The target is prolactin-inducible protein homolog, from Muroidea.

Target sequence: MQGLSFTSTAATFFLVLCLQLGINEGQDNETIPQPLLFQLNVPSTPDENQEVDMSLTLQTQYKECLVVKAYLISNTPVDGGFNYIQTRCICNDHPTTLYWTFVVTQTLTFRIMVDIVKDKGICPNNVAVVPISGNRYFTDRTVYVN

Starting minibinder sequence: MITEIYNGYRFEFWRNGDGAEVFLYPADMPSSPNGLYGEYEVESYDMTPEEREALMEEFAEEYEEELEEAA

Computed backbone of the complex, before any changes:
């Protein structure tokens, strides 16, 4: 009879809602704006040309702009685009995406460094701020080569 | 990258061009910005084990002096 199917569906719906919405105490208490939020997209292996295309998307929750310096450090030498140091003005109005393209011929472990810095001439009219703390971020990735 | 334990500290030596960036953590703490005790720049990544040990001693002493001044 179709009645049992309704009962099962309703129970599943409530469980999924609770799990998806998450009752994490930290989320409800996270009202402090973060200077930077970032998402790193890097493939775990090089493409057919031994190249890696990676991107870093940056956002600030501050009303003011920040000057951000991003660069890569590694376990092995990497030439070319890997060594590209990028300095950008990051404001609250849109996300900013930074790109690196480089060749990987052996397994590479790298750290992406993201600093909020005092550099002048990067933001219009030098309107950027520097947080007193929380101005250094990094994370590690490995690109595997068989 | 080279990881060493020295005097209860964990050092990571990362290549940055011809030089290195060196990160200092507590020995049993994961690598993160929040657990970072210190960081240092070194002109050459390629060094002997003896040269690395001398740097680790110097950086550990520097960090311990900073702790004493902050206390």
């Amino acid at each position: 009879m179709q009645g049992l199917s309704f009962t099962s569906t309703a129970a599943t719906f409530f469980l999924v809602l609770c799990l998806q919405l998450g009752i994490n105490e930290g989320q409800d208490n996270e009202t402090i704006p973060q200077p930077l939020l970032f998402q790193l997209n890097v493939p775990s292996t090089p493409d057919e040309n031994q190249e890696v295309d990676m991107s870093l998307t940056l956002q600030t929750q501050y009303k003011e702009c920040l000057v951000v310096k991003a660069y890569l450090i590694s376990n092995t030498p990497v030439d070319g685009g890997f060594n590209y140091i990028q300095t950008r003005c990051i404001c609250n109005d849109h996300p900013t995406t930074l790109y690196w393209t480089f060749v990987v011929t052996q397994t590479l472990t790298f750290r992406i460094m993201v600093d909020i810095v005092k550099d002048k001439g990067i933001c219009p009219n030098n309107v950027a701020v520097v947080p007193i703390s929380g101005n250094r971020y990094f994370t590690d990735r490995t690109v595997y080569v068989n | 990258m080279i990881t060493e334990i020295y005097n209860g500290y964990r050092f990571e030596f990362w290549r940055n061009g011809d030089g290195a960036e060196v990160f200092l953590y507590p020995a049993d703490m994961p690598s993160s910005p929040n657990g970072l005790y210190g960081e240092y720049e070194v002109e050459s990544y390629d060094m002997t084990p003896e040269e690395r040990e001398a740097l680790m001693e110097e950086f550990a002493e520097e960090y311990e002096e900073e702790l004493e001044e902050a206390a």

All structures and binding outcomes here are computed predictions, not assay results.

The first mutant is p.Asn16Leu + p.Asp28Asn, both in binder loops. Asn16 rests against target Ile73, while Asp28 has no lasting target contact. The pair is worth a look, because it improves predicted binding. Leu16 reaches target Tyr71 as well as Ile73, although binder Tyr25 loses its hydrogen bond to target Arg111. A nonpolar side chain probably suits this greasy patch better than an amide. This mutant becomes the template, the design on which further mutations are made.

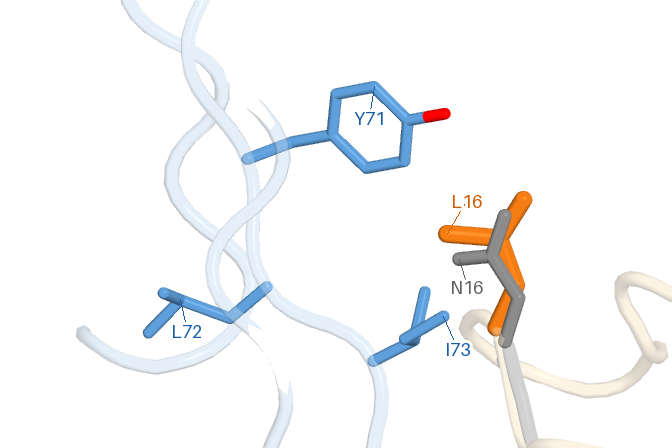
The p.Asn16Leu site, with the old side chain gray, the new one orange, and target Tyr71, Leu72 and Ile73 blue. Only one of the repeated predictions is pictured each time, with dashes for its possible hydrogen bonds; only those that persist from model to model count as bonds in the text.

Next, p.Leu16Asp + p.Ser32Asp replaces that leucine and a loop serine that grazes target Phe138. Judged against the template, the predicted hold is looser. Asp16 keeps target Ile73 but loses Tyr71, and binder Met1 loses its backbone hydrogen bond to target Asn75. Stripping water from a charge beside a nonpolar patch is likely costly.

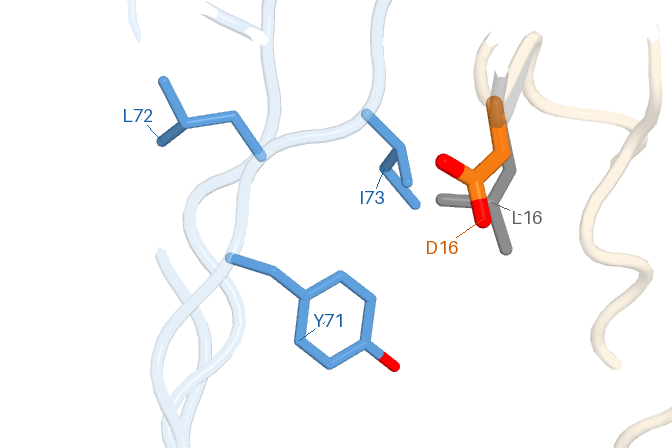
The p.Leu16Asp site beside target Tyr71, Leu72 and Ile73.

In the binder's fourth strand, p.Glu39Asp + p.Tyr40Phe alters a salt-bridge partner of target Arg136 and a neighbour with no stable contact. Binding rises, per the model. The binder repositions: Asp39 keeps the bridge and Glu21 also pairs with target Arg136, while Pro33 slips off it. Better charge pairing may explain the gain, though neither mutation is tested alone. Both enter the template.

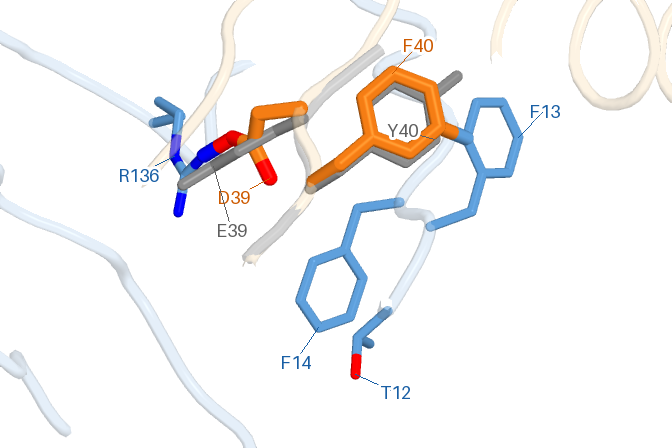
The p.Glu39Asp + p.Tyr40Phe sites with target Arg136 and Thr12 to Phe14, the old binder overlaid on the new pose.

With p.Tyr37Met + p.Tyr45His, the binder gives up a strand tyrosine lacking steady contact and a loop tyrosine that brushes target Asn75. Once these changes are made, it is predicted to bind more loosely. Neither new residue engages the target, and the pose moves, restoring the bond from binder Tyr25 to target Arg111. These contacts do not clearly explain the loss.

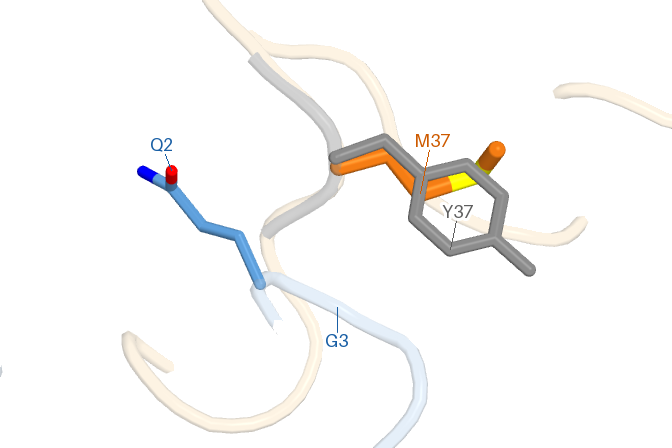
The p.Tyr37Met site with target Gln2 and Gly3, the old binder overlaid on the new pose.

The mutant p.Trp14Thr + p.Glu21Ala changes two strand residues. Trp14 lies across target Ile73, Ser74, Thr109, Phe110, Arg111 and Asp140, while Glu21 hydrogen-bonds to target Tyr71 and pairs with Arg136. The combination greatly weakens predicted binding, and the binder cannot be placed reliably. Losing the broad indole ring is a plausible cause, but so is losing the acid.

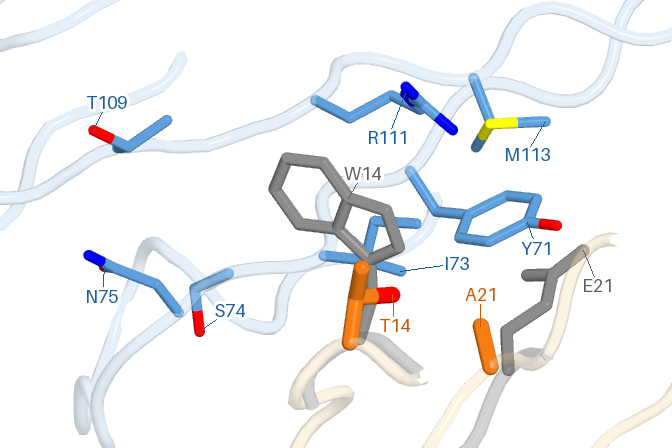
The p.Trp14Thr + p.Glu21Ala mutant overlaid on the template's pose, near target Tyr71, Ile73 and Arg111.

In p.Leu36Gln + p.Val42Ala, the loop leucine being replaced skims target Arg136 and Phe138, and the strand valine has no regular partner. The mutations render the modelled binder stickier. Gln36 skims only Arg136. As the pose adjusts, binder Pro33 regains target Arg136, while Met1 eases off target Asn75 and Trp14 leaves target Asp140. A polar residue may suit this rim position, but the contacts give no clear reason. Both mutations join the template.

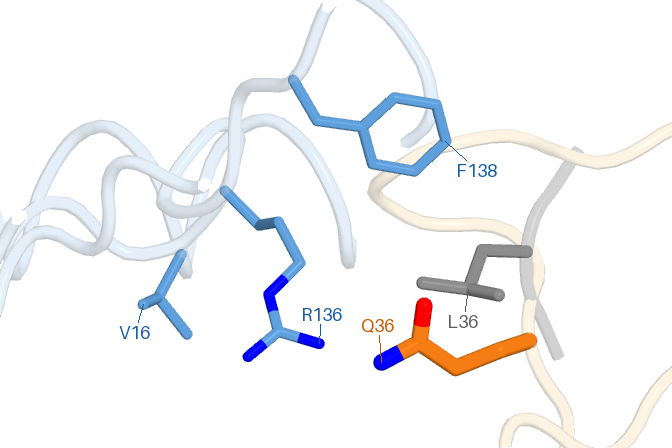
The p.Leu36Gln site with target Val16, Arg136 and Phe138.

The pair p.Leu24Ala + p.Met29Glu changes a strand residue and a loop residue, neither in steady contact with the target. It is notable for hardly moving predicted binding. Both positions remain disengaged, which probably explains the tolerance, although a shifted pose returns binder Trp14 to target Asp140 and binder Tyr25 to target Arg111. The template stays unchanged.

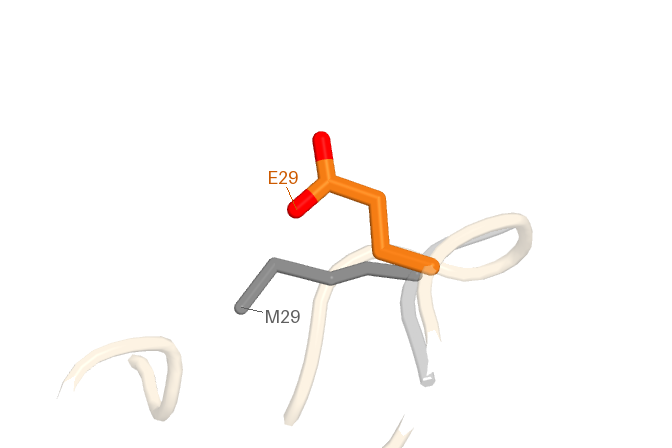
The p.Met29Glu site, with no target residue close enough to draw.

In the binder's second strand, p.Glu12Ser + p.Arg15Glu replaces two charged residues. Glu12 forms a salt bridge with target Arg111, while Arg15 bonds backbone to backbone with target Ser74 and lies along Asn75 to Pro77. Against the template, the predicted hold is far looser. No dependable pose emerges. The missing salt-bridge partner may be responsible, though the charge reversal could contribute.

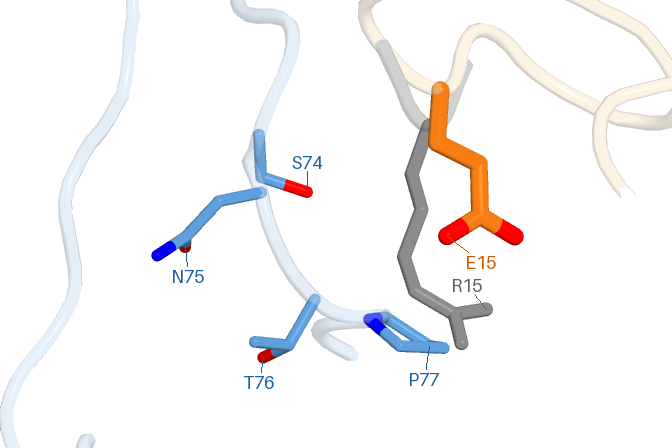
The p.Arg15Glu site beside target Ser74 to Pro77.

Next comes p.Ser44Asp + p.Glu66Ala, at binder loop and helix positions without lasting target contacts. Binding drops sharply, per the model. The new residues make none either, though the binder moves and its Trp14 reaches target Asp140. The contacts do not explain this result.

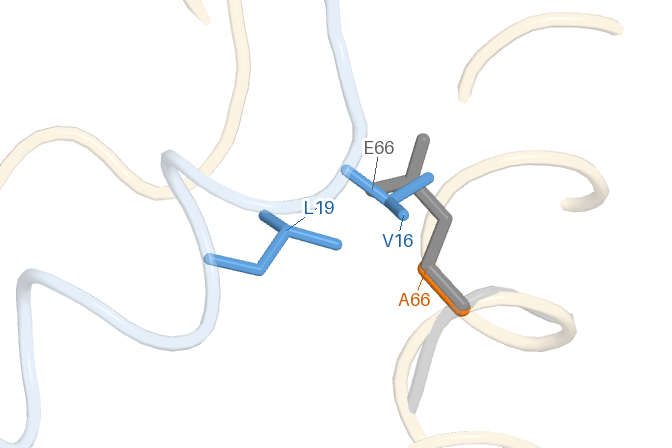
The p.Glu66Ala site with target Val16 and Leu19, the old binder overlaid on the new pose.

The mutant p.Arg15Val + p.Pro33Asp replaces the arginine along target Ser74 to Pro77 and a loop proline nestled against target Arg136, Tyr137 and Phe138. With both in place, the binder is expected to bind more loosely. Val15 keeps the backbone bond but loses target Asn75. Asp33 leans only on target Tyr137 and hydrogen-bonds to the backbone of Phe138, perhaps a poor exchange for proline's fit against aromatic rings.

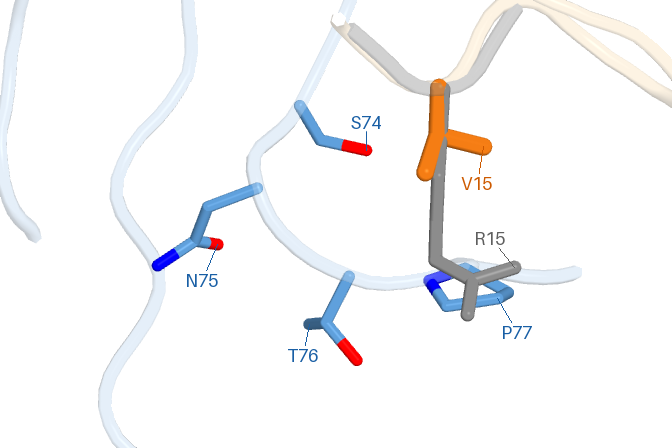
The p.Arg15Val site beside target Ser74 to Pro77.

With p.Glu21Asp + p.Asp39Asn, the acid bonded to target Tyr71 is shortened and the one paired with target Arg136 is neutralized. This greatly weakens predicted binding. In a shifted pose, Asp21 leaves target Tyr71, meets Ile73 and bridges to Arg136, to which Asn39 offers only a hydrogen bond. Relocating the salt bridge apparently fails to compensate.

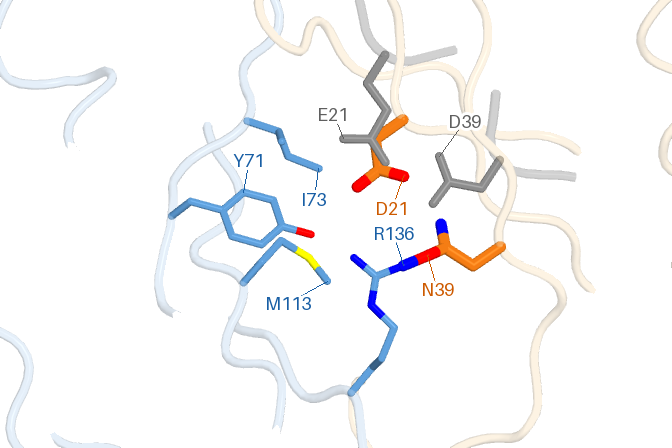
The p.Glu21Asp + p.Asp39Asn sites with target Tyr71, Ile73, Met113 and Arg136.

The loop mutations p.Pro33Lys + p.Gln36Ala replace the proline against target Arg136 to Phe138 and the glutamine skimming Arg136. They render the modelled binder much less sticky. The pose changes, Lys33 only grazes target Arg136 and Phe138, and Ala36 loses touch. A flexible, positive lysine probably fits poorly beside an arginine.

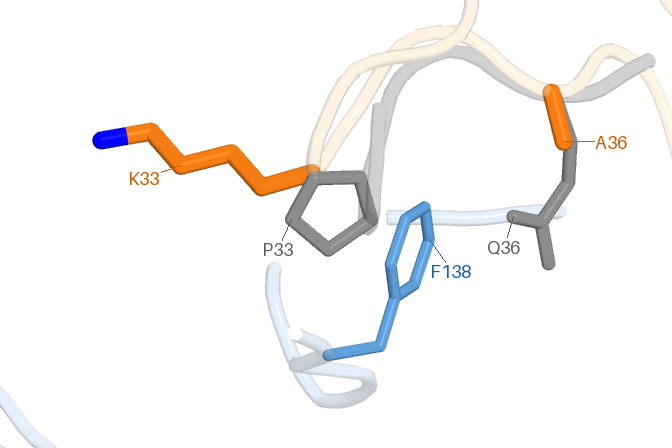
The p.Pro33Lys + p.Gln36Ala sites with target Phe138, the old binder overlaid on the new pose.

In p.Met1Phe + p.Tyr45Phe, both original loop residues lightly touch target Asn75. The pair merits attention because it impairs predicted binding. Both phenylalanines touch Asn75 just as lightly, and binder Trp14 regains target Asp140, so the contacts leave the loss unexplained.

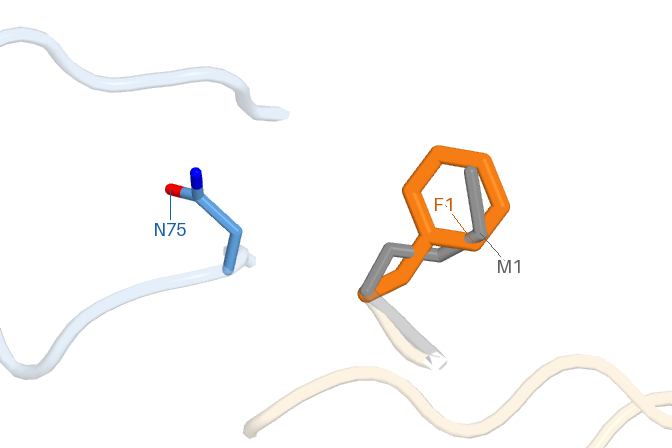
The p.Met1Phe site with target Asn75, the old binder overlaid on the new pose.

Next, p.Arg15Ala + p.Asn34Tyr replaces the arginine along target Ser74 to Pro77 and a loop asparagine hydrogen-bonded to the backbone of target Arg136. Compared with the template, the predicted hold is looser. In the altered pose, Ala15 retains its backbone bond but loses target Asn75. Tyr34 makes only glancing contacts, and binder Pro33 leaves target Tyr137. The bulky ring may unseat this loop.

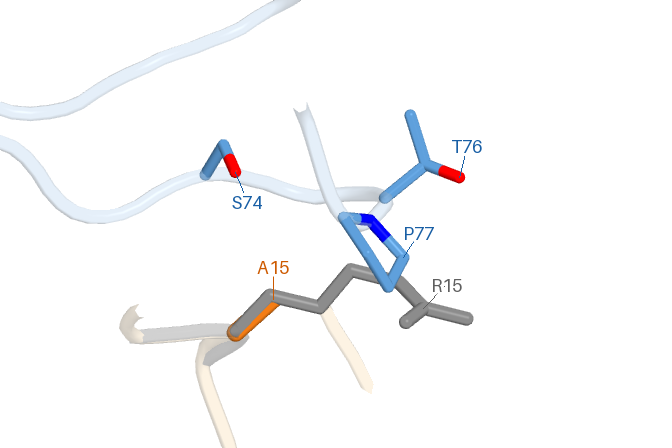
The p.Arg15Ala site with target Ser74, Thr76 and Pro77, the old binder overlaid on the new pose.

The mutant p.Leu16Asn + p.Ser32Asp revisits the leucine on target Tyr71 and Ile73 and the serine near target Phe138. Binding drops, per the model. Asn16 loses Tyr71, as Asp16 did, while Asp32 still grazes Phe138. Both mutants carry p.Ser32Asp, which clouds the comparison, but together with the first mutant they suggest that leucine's nonpolar contact matters.

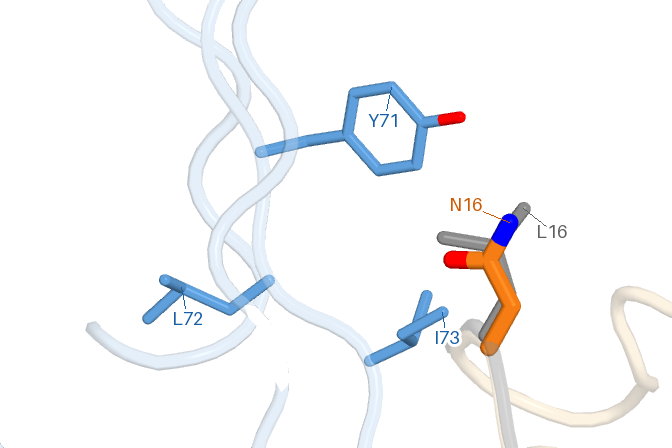
The p.Leu16Asn site beside target Tyr71, Leu72 and Ile73.

The pair p.Glu12Ala + p.Asp39Asn neutralizes the partners of target Arg111 and Arg136, respectively. Once it is introduced, the binder is predicted to bind far more loosely. Ala12 has no steady contact, Asn39 only hydrogen-bonds to Arg136, and the new pose draws binder Pro33 off target Arg136 and Tyr137. Lost charge pairing is the likely cause.

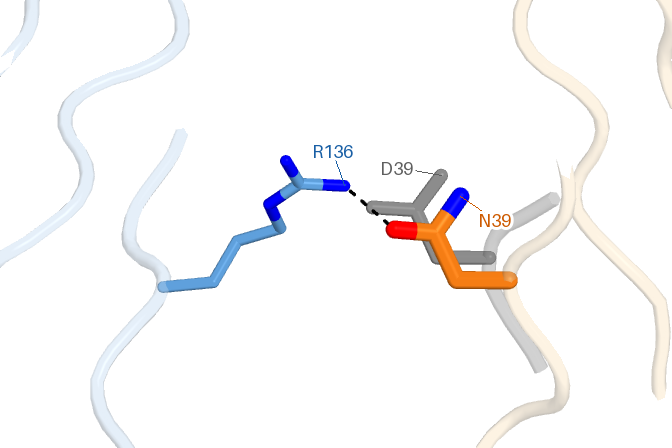
The p.Asp39Asn site with target Arg136, the old binder overlaid on the new pose.

With p.Phe23Ala + p.Pro33Met, the binder exchanges a third-strand ring covering target Ile73 and Met113, and the proline against target Arg136 to Phe138. This greatly weakens predicted binding. The pose shifts, Ala23 falls short of the target, and Met33 retains only target Phe138. Reduced nonpolar contact at either site could account for it.

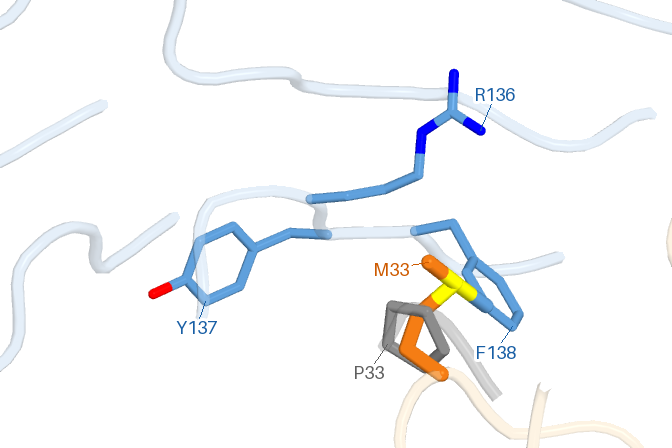
The p.Pro33Met site beside target Arg136, Tyr137 and Phe138.

In p.Glu21Leu + p.Tyr45Trp, the outgoing glutamate hydrogen-bonds to target Tyr71 and the tyrosine brushes target Asn75. The mutations leave the modelled binder much less sticky. In a changed pose, Leu21 lies against target Tyr71 and Ile73 but cannot form that bond, and Trp45 is disengaged. As with Asp21, the missing hydrogen bond may matter.

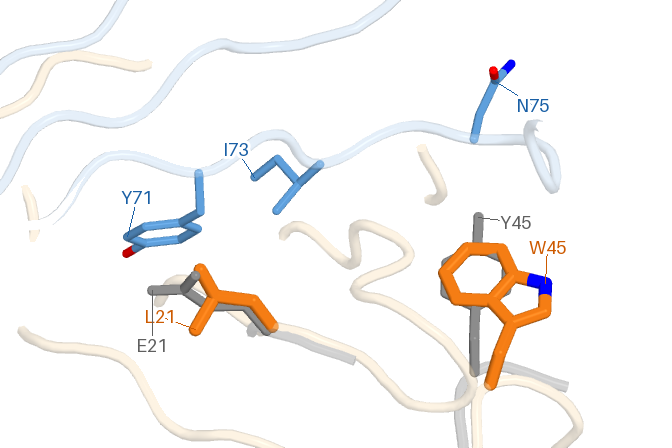
The p.Glu21Leu + p.Tyr45Trp sites with target Tyr71, Ile73 and Asn75, the old binder overlaid on the new pose.

The mutant p.Glu12Arg + p.Asn34Asp changes the partners of target Arg111 and of the target Arg136 backbone. It deserves a look, because it severely impairs predicted binding. The binder finds no reliable placement. Arg12 probably repels target Arg111, and Asp34 lacks the amide that could donate a hydrogen bond.

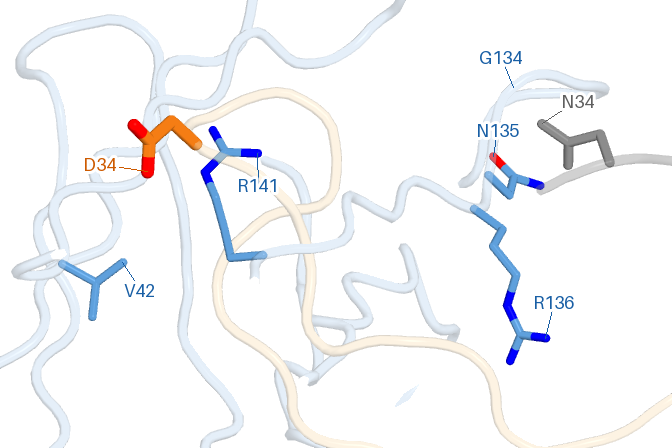
The p.Asn34Asp site overlaid on the template's pose, near target Gly134, Asn135 and Arg136.

The best design overall is the template carrying p.Asn16Leu + p.Asp28Asn + p.Leu36Gln + p.Glu39Asp + p.Tyr40Phe + p.Val42Ala. It is predicted to bind far better than the start, with a confidently modelled interface.

Final sequence: MITEIYNGYRFEFWRLGDGAEVFLYPANMPSSPNGQYGDFEAESYDMTPEEREALMEEFAEEYEEELEEAA

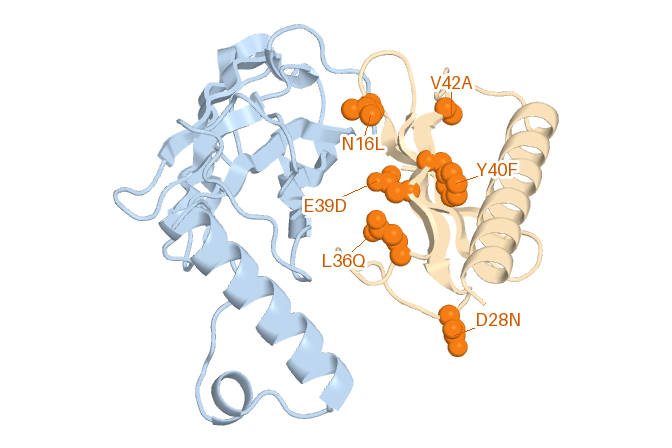
The whole final complex, with the target pale blue, the binder pale orange and side chains that differ from the start as orange spheres.

Because mutations come in pairs, preferences at single positions are inferences. The predictions favor a nonpolar centre of binder Trp14, Leu16 and Phe23 around target Ile73. Around it they favor acids: Glu12 for target Arg111, Asp39 for target Arg136, and Glu21, long enough to hydrogen-bond to target Tyr71. They also favor compact Pro33 and the Asn34 amide against target Arg136 to Phe138, and long Arg15 along target Asn75 to Pro77, with its backbone bonded to Ser74.

The predictions disfavor neutralizing or reversing those acids, shrinking the central aromatic rings, putting polar residues at binder position 16, and replacing Arg15, Pro33 or Asn34. Positions without direct contacts also need checking, since changes there can sharply lower predicted binding.